Target, the head decoration protein from Rhizobiaceae: MVYTAPKLAGNFVLVEVHEILSRDEYTLKQDAAEYKVGTLVISEYATGAKTGKYVRATQTLVDAEAGADFAVVFDNVDASAADTKAAVFHQLGVVKGANLVLDASITVAETKALLAKQTIKVL

Starting antibody Fv (heavy H: and light L: chains, each numbered sequentially; target residues take no prefix): VH: QVQLQQPGAELVKPGASVKLSCKASGYTFTDYPIHWVKQRPGHGLEWIGEIFPKYGKTNYNEKIQKKATLTADKSSSTAFMQLSSLTSEDSAVYYCARGLSGRSLDVWGAGTTVTVSS VL: DILLTQSPAILSVSPGERVSFSCRASQSILLYLHWYQQRTNGSPRLLIKYAEILQSGIPSRFSGSGSGTDFTLSINSVESEDIANYYCQQGYSLPVTFGSGTKLEIK

A model of the two together, with the target as the first chain:
Amino acid sequence: MVYTAPKLAGNFVLVEVHEILSRDEYTLKQDAAEYKVGTLVISEYATGAKTGKYVRATQTLVDAEAGADFAVVFDNVDASAADTKAAVFHQLGVVKGANLVLDASITVAETKALLAKQTIKVL
Amino acid sequence: QVQLQQPGAELVKPGASVKLSCKASGYTFTDYPIHWVKQRPGHGLEWIGEIFPKYGKTNYNEKIQKKATLTADKSSSTAFMQLSSLTSEDSAVYYCARGLSGRSLDVWGAGTTVTVSS
Amino acid sequence: DILLTQSPAILSVSPGERVSFSCRASQSILLYLHWYQQRTNGSPRLLIKYAEILQSGIPSRFSGSGSGTDFTLSINSVESEDIANYYCQQGYSLPVTFGSGTKLEIK
């Protein structure tokens, strides 16, 4: 049996300016799969406007909306029953790229540009 | 394979209008914007504008007198640029290109050469 | 508008030499700088997006670097097929703008 230590909340954060500024509470859209710590999420759009909810980022979603914003899920979140409010890291800091949980379509290299607009450096 | 098909050439008279087509294939047309870029001989590349086919939203280069009107037909997966009131300064190659995040332009058409002459 | 200044206008090199293309933005564009190759009578071809990300199908001799205002495209060993014009382009803000280009010639 292979034992894997649990991932800790915020394990991707190397630097944050201040938790009140760098963190916020976002609504994660209902999903059967758990949002793991480090998951990159993107603002959801419907009819050309943000819905106020966040979904797992994919390359297709990233390419579709120039005005989309991003966040990184701070702790594991079970949203299987409903849309769920959760702590996220969304600005003003430094994150460890190796600890990000990315859809297979998105590379760590691309996240450097995506997160730079929110004053997040990816190392 | 992602492709953008453009007609090769258009010969038009000064003062006339022309409508250039850009037919997309190999991807979901409504998921990505189409950009239009002008290139005159001896001049570099000049961005004209972009259209998001899903809702028809457009952005134009506001530093250039607006000569272009961008439209898209979702049923034929075709983007269009109409150029009006043509002068010799409008003689150029006009490219369409697919936009990705960061407004990188990953696939380009072969370009349509517009020649404005009397 | 964000002005992109490319230098030099012409690069003349021998096959096998390393060459670098410079692009300077008039204000910070973060990493939102893309590089294109255009051969004579051809369409532009995306080489590098986001300053450093090499596109699929582009030879590994091409690389990009930089952030903010200063960007570099490099070819570590120039081949005859690399004869072309090279353009940088910013996608940070509208209007999208291109540099004036650098022509690569082989001696």

All structures here are computed, so every effect on binding is a prediction, not a measurement.

## Mutant 1: H:S101Y

Q: H:S101, in CDR-H3, rests against V62 and D63 and hydrogen-bonds to D63 and E110. Is H:S101Y predicted to weaken or strengthen binding?

A: It weakens it, so the starting design remains the baseline. Tyrosine reaches A66, F70 and L114 but loses both side-chain hydrogen bonds. The added packing apparently cannot replace serine's bonds to the two acids.

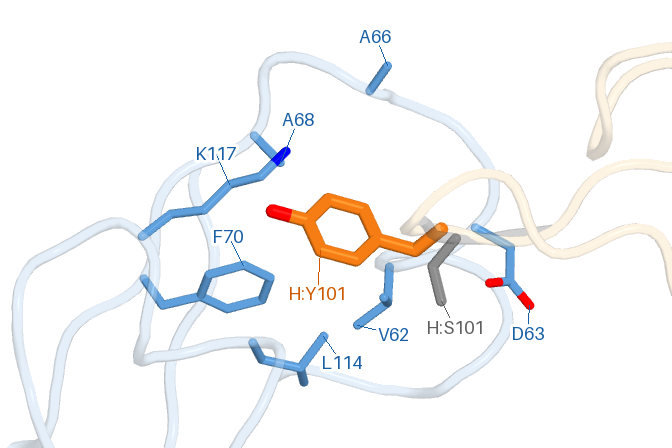
H:S101Y near V62, D63, F70 and L114, with the old side chain gray, the new one orange and target residues blue. Each close-up shows one of several predicted models, with close polar atoms joined by dashes; the text goes by what most predictions agree on, which may be fewer bonds.

## Mutant 2: L:L31R

Q: L:L31, in CDR-L1, lies against K112 and A113 on a target helix. Where does L:L31R land relative to the baseline in predicted binding?

A: Far below it. The mutant cannot be placed on the target with confidence. A positive charge beside K112 is plausibly repelled where leucine supplies nonpolar contact.

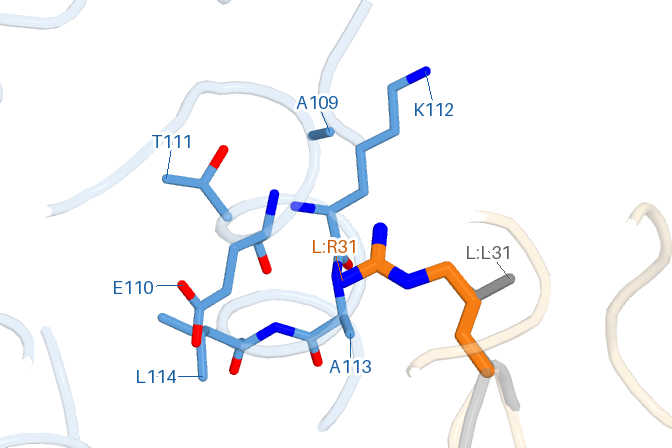
L:L31R laid onto the earlier design's pose, near K112 and A113.

## Mutant 3: H:D31N and L:Y92L

Q: H:D31, in CDR-H1, only grazes T60 and A64, while L:Y92, in CDR-L3, leans on K117. With H:D31N and L:Y92L, is the expected binding tighter or looser?

A: Tighter, and both changes enter the baseline. Asparagine settles against T60, and leucine keeps the K117 contact. Removing a negative charge near D63 may help, but neither change is tested alone.

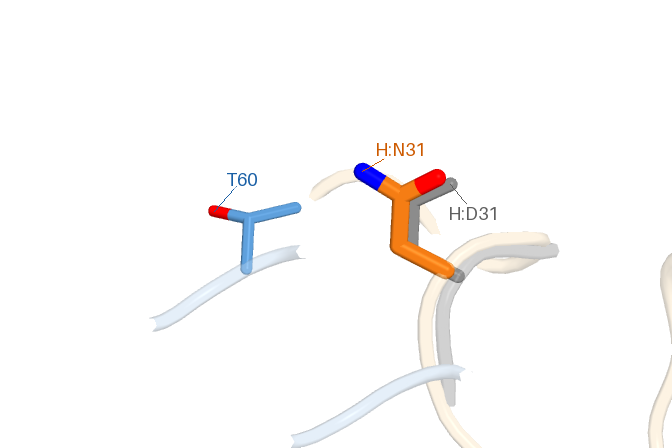
H:D31N beside T60.

## Mutant 4: H:P33R

Q: H:P33, in CDR-H1, makes only glancing contact with D63. Does H:P33R compromise predicted recognition of the target?

A: No, recognition improves, and the baseline takes up the change. Arginine hydrogen-bonds to the A64 backbone and H:F52 gains contact with A64, although H:Y55 loses its bond to the T47 backbone. A long, positive hydrogen-bond donor probably suits this acidic helix end.

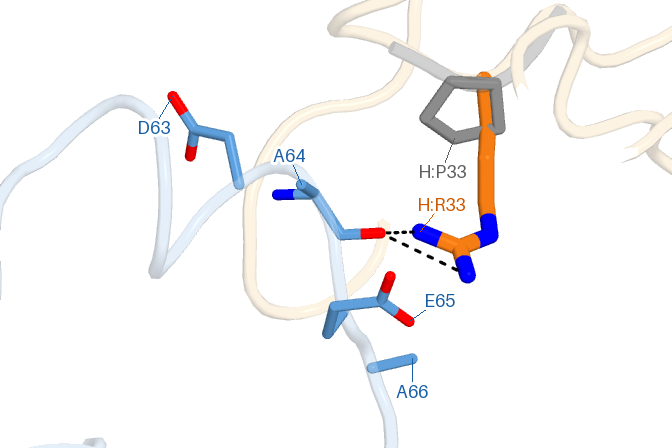
H:P33R near D63, A64, E65 and A66.

## Mutant 5: H:K57S and H:S101Y

Q: H:K57, in CDR-H2, has no lasting target contact, while H:S101 touches V62 and bonds to D63 and E110. Should H:K57S with H:S101Y weaken or strengthen modeled binding?

A: They weaken it. H:S57 also stays clear of the target. Tyrosine packs broadly and bonds to K117, but the bond to E110 goes, as does a salt bridge from framework residue L:K49 to E110. This echoes mutant 1, making tyrosine the likelier cause.

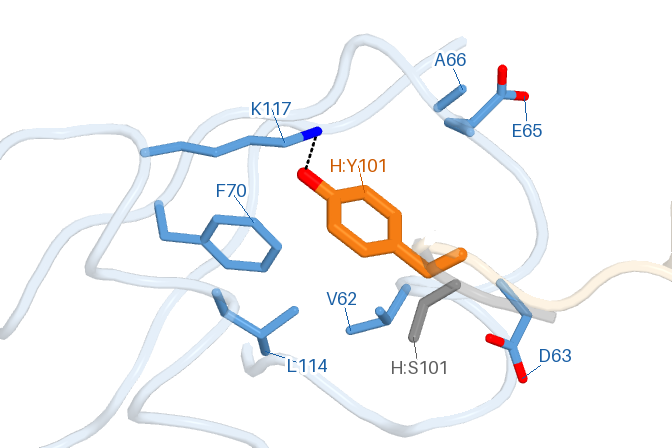
H:S101Y among V62, D63, F70, L114 and K117.

## Mutant 6: H:R33K and L:I53A

Q: H:R33 bonds to the A64 backbone, and L:I53, in CDR-L2, covers A109 and E110. Where do H:R33K and L:I53A put predicted binding relative to the baseline?

A: Far below it. Lysine keeps the charge but holds no steady contact, and alanine just brushes A109. Arginine's reach and isoleucine's bulk may both matter, though their shares cannot be separated.

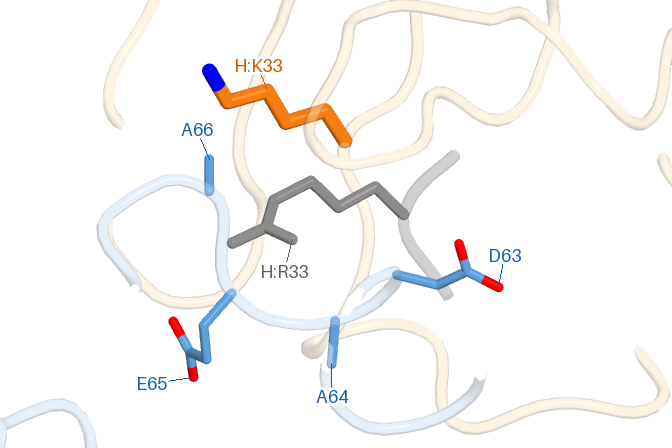
H:R33K near D63, A64 and E65.

## Mutant 7: H:L100F and H:S101G

Q: In CDR-H3, H:L100 sits against D63, and H:S101 touches V62 and bonds to D63 and E110. Is the H:L100F, H:S101G mutant a tighter or looser binder by prediction?

A: Much looser. Phenylalanine adds contact with Q59, and H:R33 pairs with E65. However, glycine keeps only the backbone bond to D63, and the L:K49 bridge to E110 breaks. Losing both links to E110 may outweigh the gains.

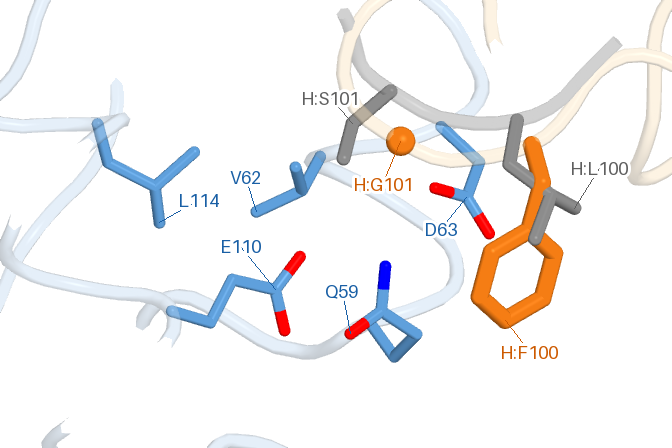
H:L100F and H:S101G with Q59, V62, D63 and E110.

## Mutant 8: L:I29V

Q: L:I29, in CDR-L1, makes no persistent target contact. Is L:I29V expected to compromise recognition?

A: Yes, recognition suffers. Valine makes no contact either, yet H:S101 gains packing on D63 and loses its bond to E110. Isoleucine may support the loop from within, but the contacts leave the cause unclear.

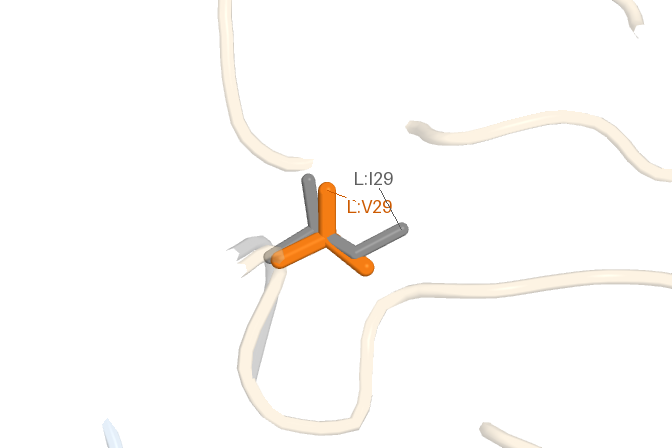
L:I29V, with no target residue close enough to draw.

## Mutant 9: H:Y55F and H:L100P

Q: H:Y55, in CDR-H2, lies on the T47–G48 loop and hydrogen-bonds to E65, while H:L100 touches D63. Do H:Y55F and H:L100P weaken or strengthen computed binding?

A: They weaken it greatly. Phenylalanine, lacking the hydroxyl, retains only G48. Proline still touches D63, but neighboring H:S101 rearranges and releases E110. The missing hydroxyl, a distorted CDR-H3 or both could be responsible.

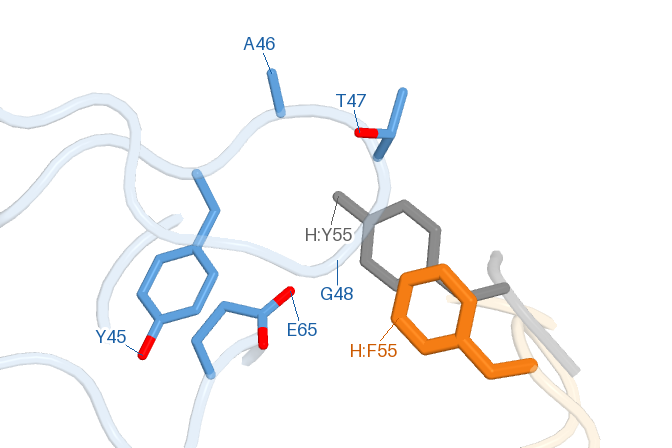
H:Y55F near T47, G48 and E65.

## Mutant 10: L:E52D and L:L92H

Q: L:E52, in CDR-L2, forms a salt bridge with K112, and L:L92 rests on K117. Where is a mutant with L:E52D and L:L92H predicted to land?

A: Far below the baseline. Aspartate loses the bridge, probably because it is one carbon shorter, and histidine hardly meets K117. Contact with both lysines suffers, so neither change takes the blame alone.

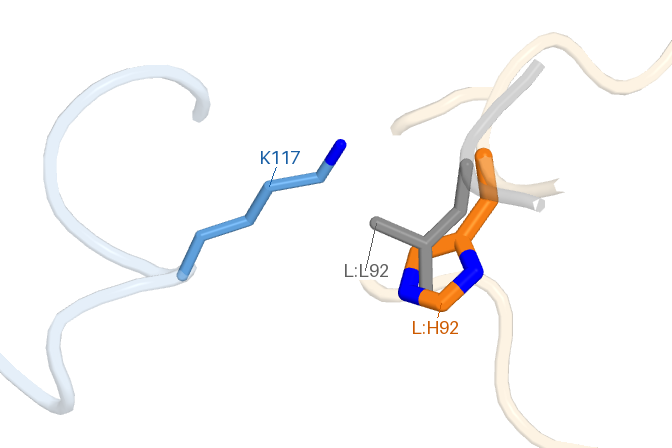
L:L92H beside K117.

## Mutant 11: H:N31G and H:Y32S

Q: In the baseline, H:N31 now only skims T60, D63 and A64, while H:Y32 presses on D63. Do H:N31G and H:Y32S make modeled binding tighter or looser?

A: Neither; it roughly matches the baseline, which is kept. Glycine grazes D63 and A64, and serine has no stable contact. These side-chain contacts seem dispensable, at least when both residues shrink together.

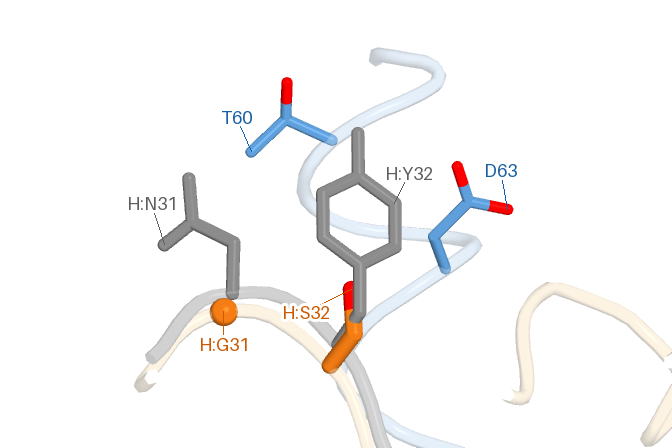
H:N31G and H:Y32S near T60 and D63.

## Mutant 12: L:Y50I

Q: L:Y50, in CDR-L2, spans E110 and A113. Does L:Y50I compromise predicted recognition?

A: Yes, severely. Isoleucine keeps A113 but not E110, and H:S101 also lets go of E110. New heavy-chain contacts, including a salt bridge from H:K54 to E65, do not compensate. The broad ring probably covers this helix face better than a short, branched side chain.

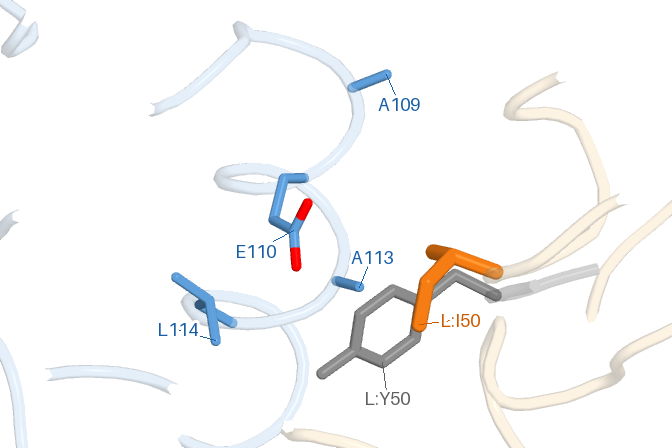
L:Y50I near A109, E110, A113 and L114.

## Mutant 13: H:R33Q and H:Y55D

Q: H:R33 bonds to the A64 backbone, and H:Y55 engages T47, G48 and E65. Are H:R33Q and H:Y55D expected to weaken or strengthen binding?

A: They weaken it. Glutamine merely brushes A66 and aspartate G48, while H:S101 shifts and loses its E110 bond. Removing a positive charge and adding a negative one likely suits the area around E65 poorly.

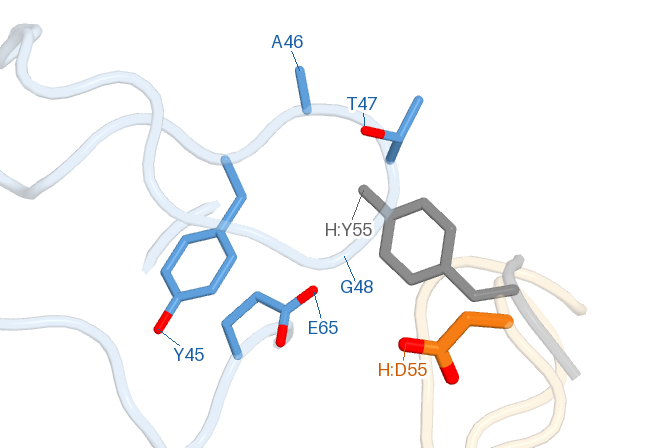
H:Y55D near T47, G48 and E65.

## Mutant 14: H:Y32R and H:S101R

Q: H:Y32 contacts D63, and H:S101 touches V62 and bonds to D63 and E110. Where do H:Y32R and H:S101R place predicted binding against the baseline?

A: Below it. H:R32 forms a salt bridge with D63, and H:R101 bonds to the backbone of E65, A66 and A68, but the E110 bond is gone. As with tyrosine at H:101, extra contacts may not make up for losing serine's fit.

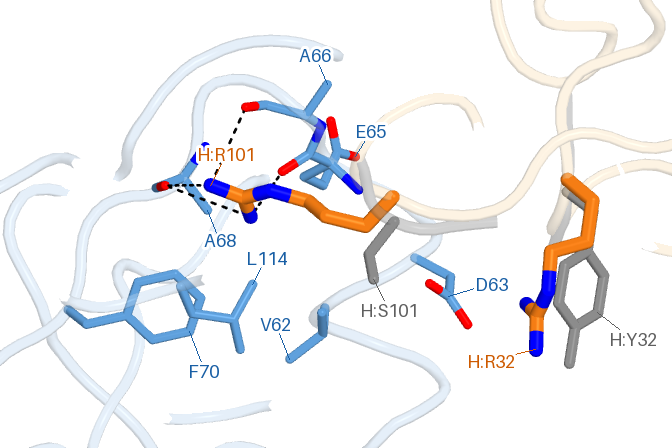
H:Y32R and H:S101R with D63, E65, A66 and A68.

## Mutant 15: H:Y32F

Q: The ring of H:Y32 lies against D63. Is H:Y32F predicted to bind more tightly or more loosely?

A: Far more loosely. Phenylalanine keeps the D63 contact, while H:S101 loses its bond to E110. The contacts do not explain so large a drop, especially as serine is tolerated here in mutant 11.

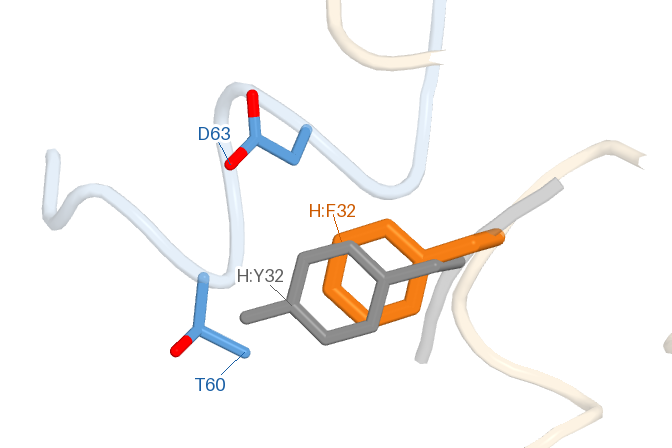
H:Y32F near T60 and D63.

## Mutant 16: H:K57S and H:D106G

Q: Neither H:K57 nor H:D106, in CDR-H3, holds a steady target contact. Do H:K57S and H:D106G compromise computed recognition?

A: No, recognition improves, and both join the baseline. Neither new residue engages the target, but H:R33 gains a salt bridge with E65, H:Y55 regains its T47 backbone bond, and H:R103 meets A66. The effect is probably indirect, perhaps through loop shape, and cannot be assigned to either change.

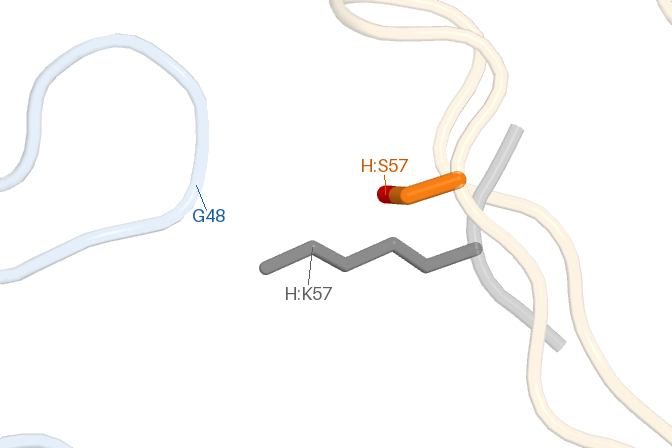
H:K57S near G48.

## What this target wants

The best design carries H:D31N, H:P33R, H:K57S, H:D106G and L:Y92L, and its predicted binding is far better than the start's, with a confidently modeled interface: VH: QVQLQQPGAELVKPGASVKLSCKASGYTFTNYRIHWVKQRPGHGLEWIGEIFPKYGSTNYNEKIQKKATLTADKSSSTAFMQLSSLTSEDSAVYYCARGLSGRSLGVWGAGTTVTVSS VL: DILLTQSPAILSVSPGERVSFSCRASQSILLYLHWYQQRTNGSPRLLIKYAEILQSGIPSRFSGSGSGTDFTLSINSVESEDIANYYCQQGLSLPVTFGSGTKLEIK

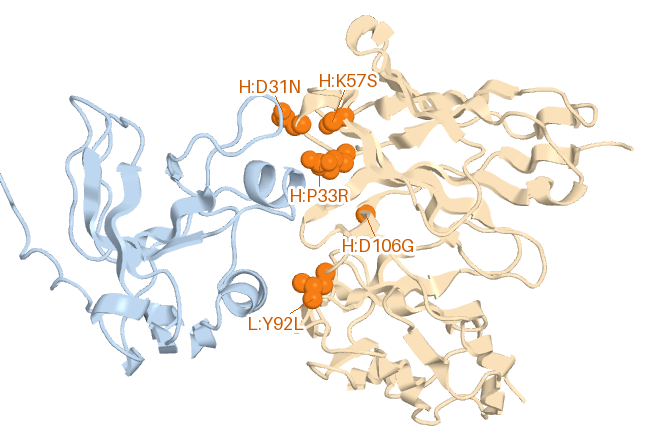
The final complex, with the target pale blue, the binder pale orange and side chains that differ from the start as orange spheres.

Along V62–A66, the predictions favor arginine at H:33, reaching A64 and E65, and a small serine at H:101, linking D63 to E110. The bond to E110 disappears in many of the poorer mutants. On the T47–G48 loop they favor tyrosine at H:55, though it is only varied alongside other changes.

On the A109–K117 helix, they favor nonpolar cover from leucines at L:31 and L:92 and isoleucine at L:53, with a tyrosine ring at L:50. Glutamate at L:52 pairs with K112, and lysine at L:49 with E110.

The predictions argue against bulk at H:101, positive charge at L:31, and shorter side chains at L:50, L:52 and L:53. Even conservative swaps such as H:Y32F and L:I29V can cost predicted affinity, and additional contacts alone do not ensure a gain.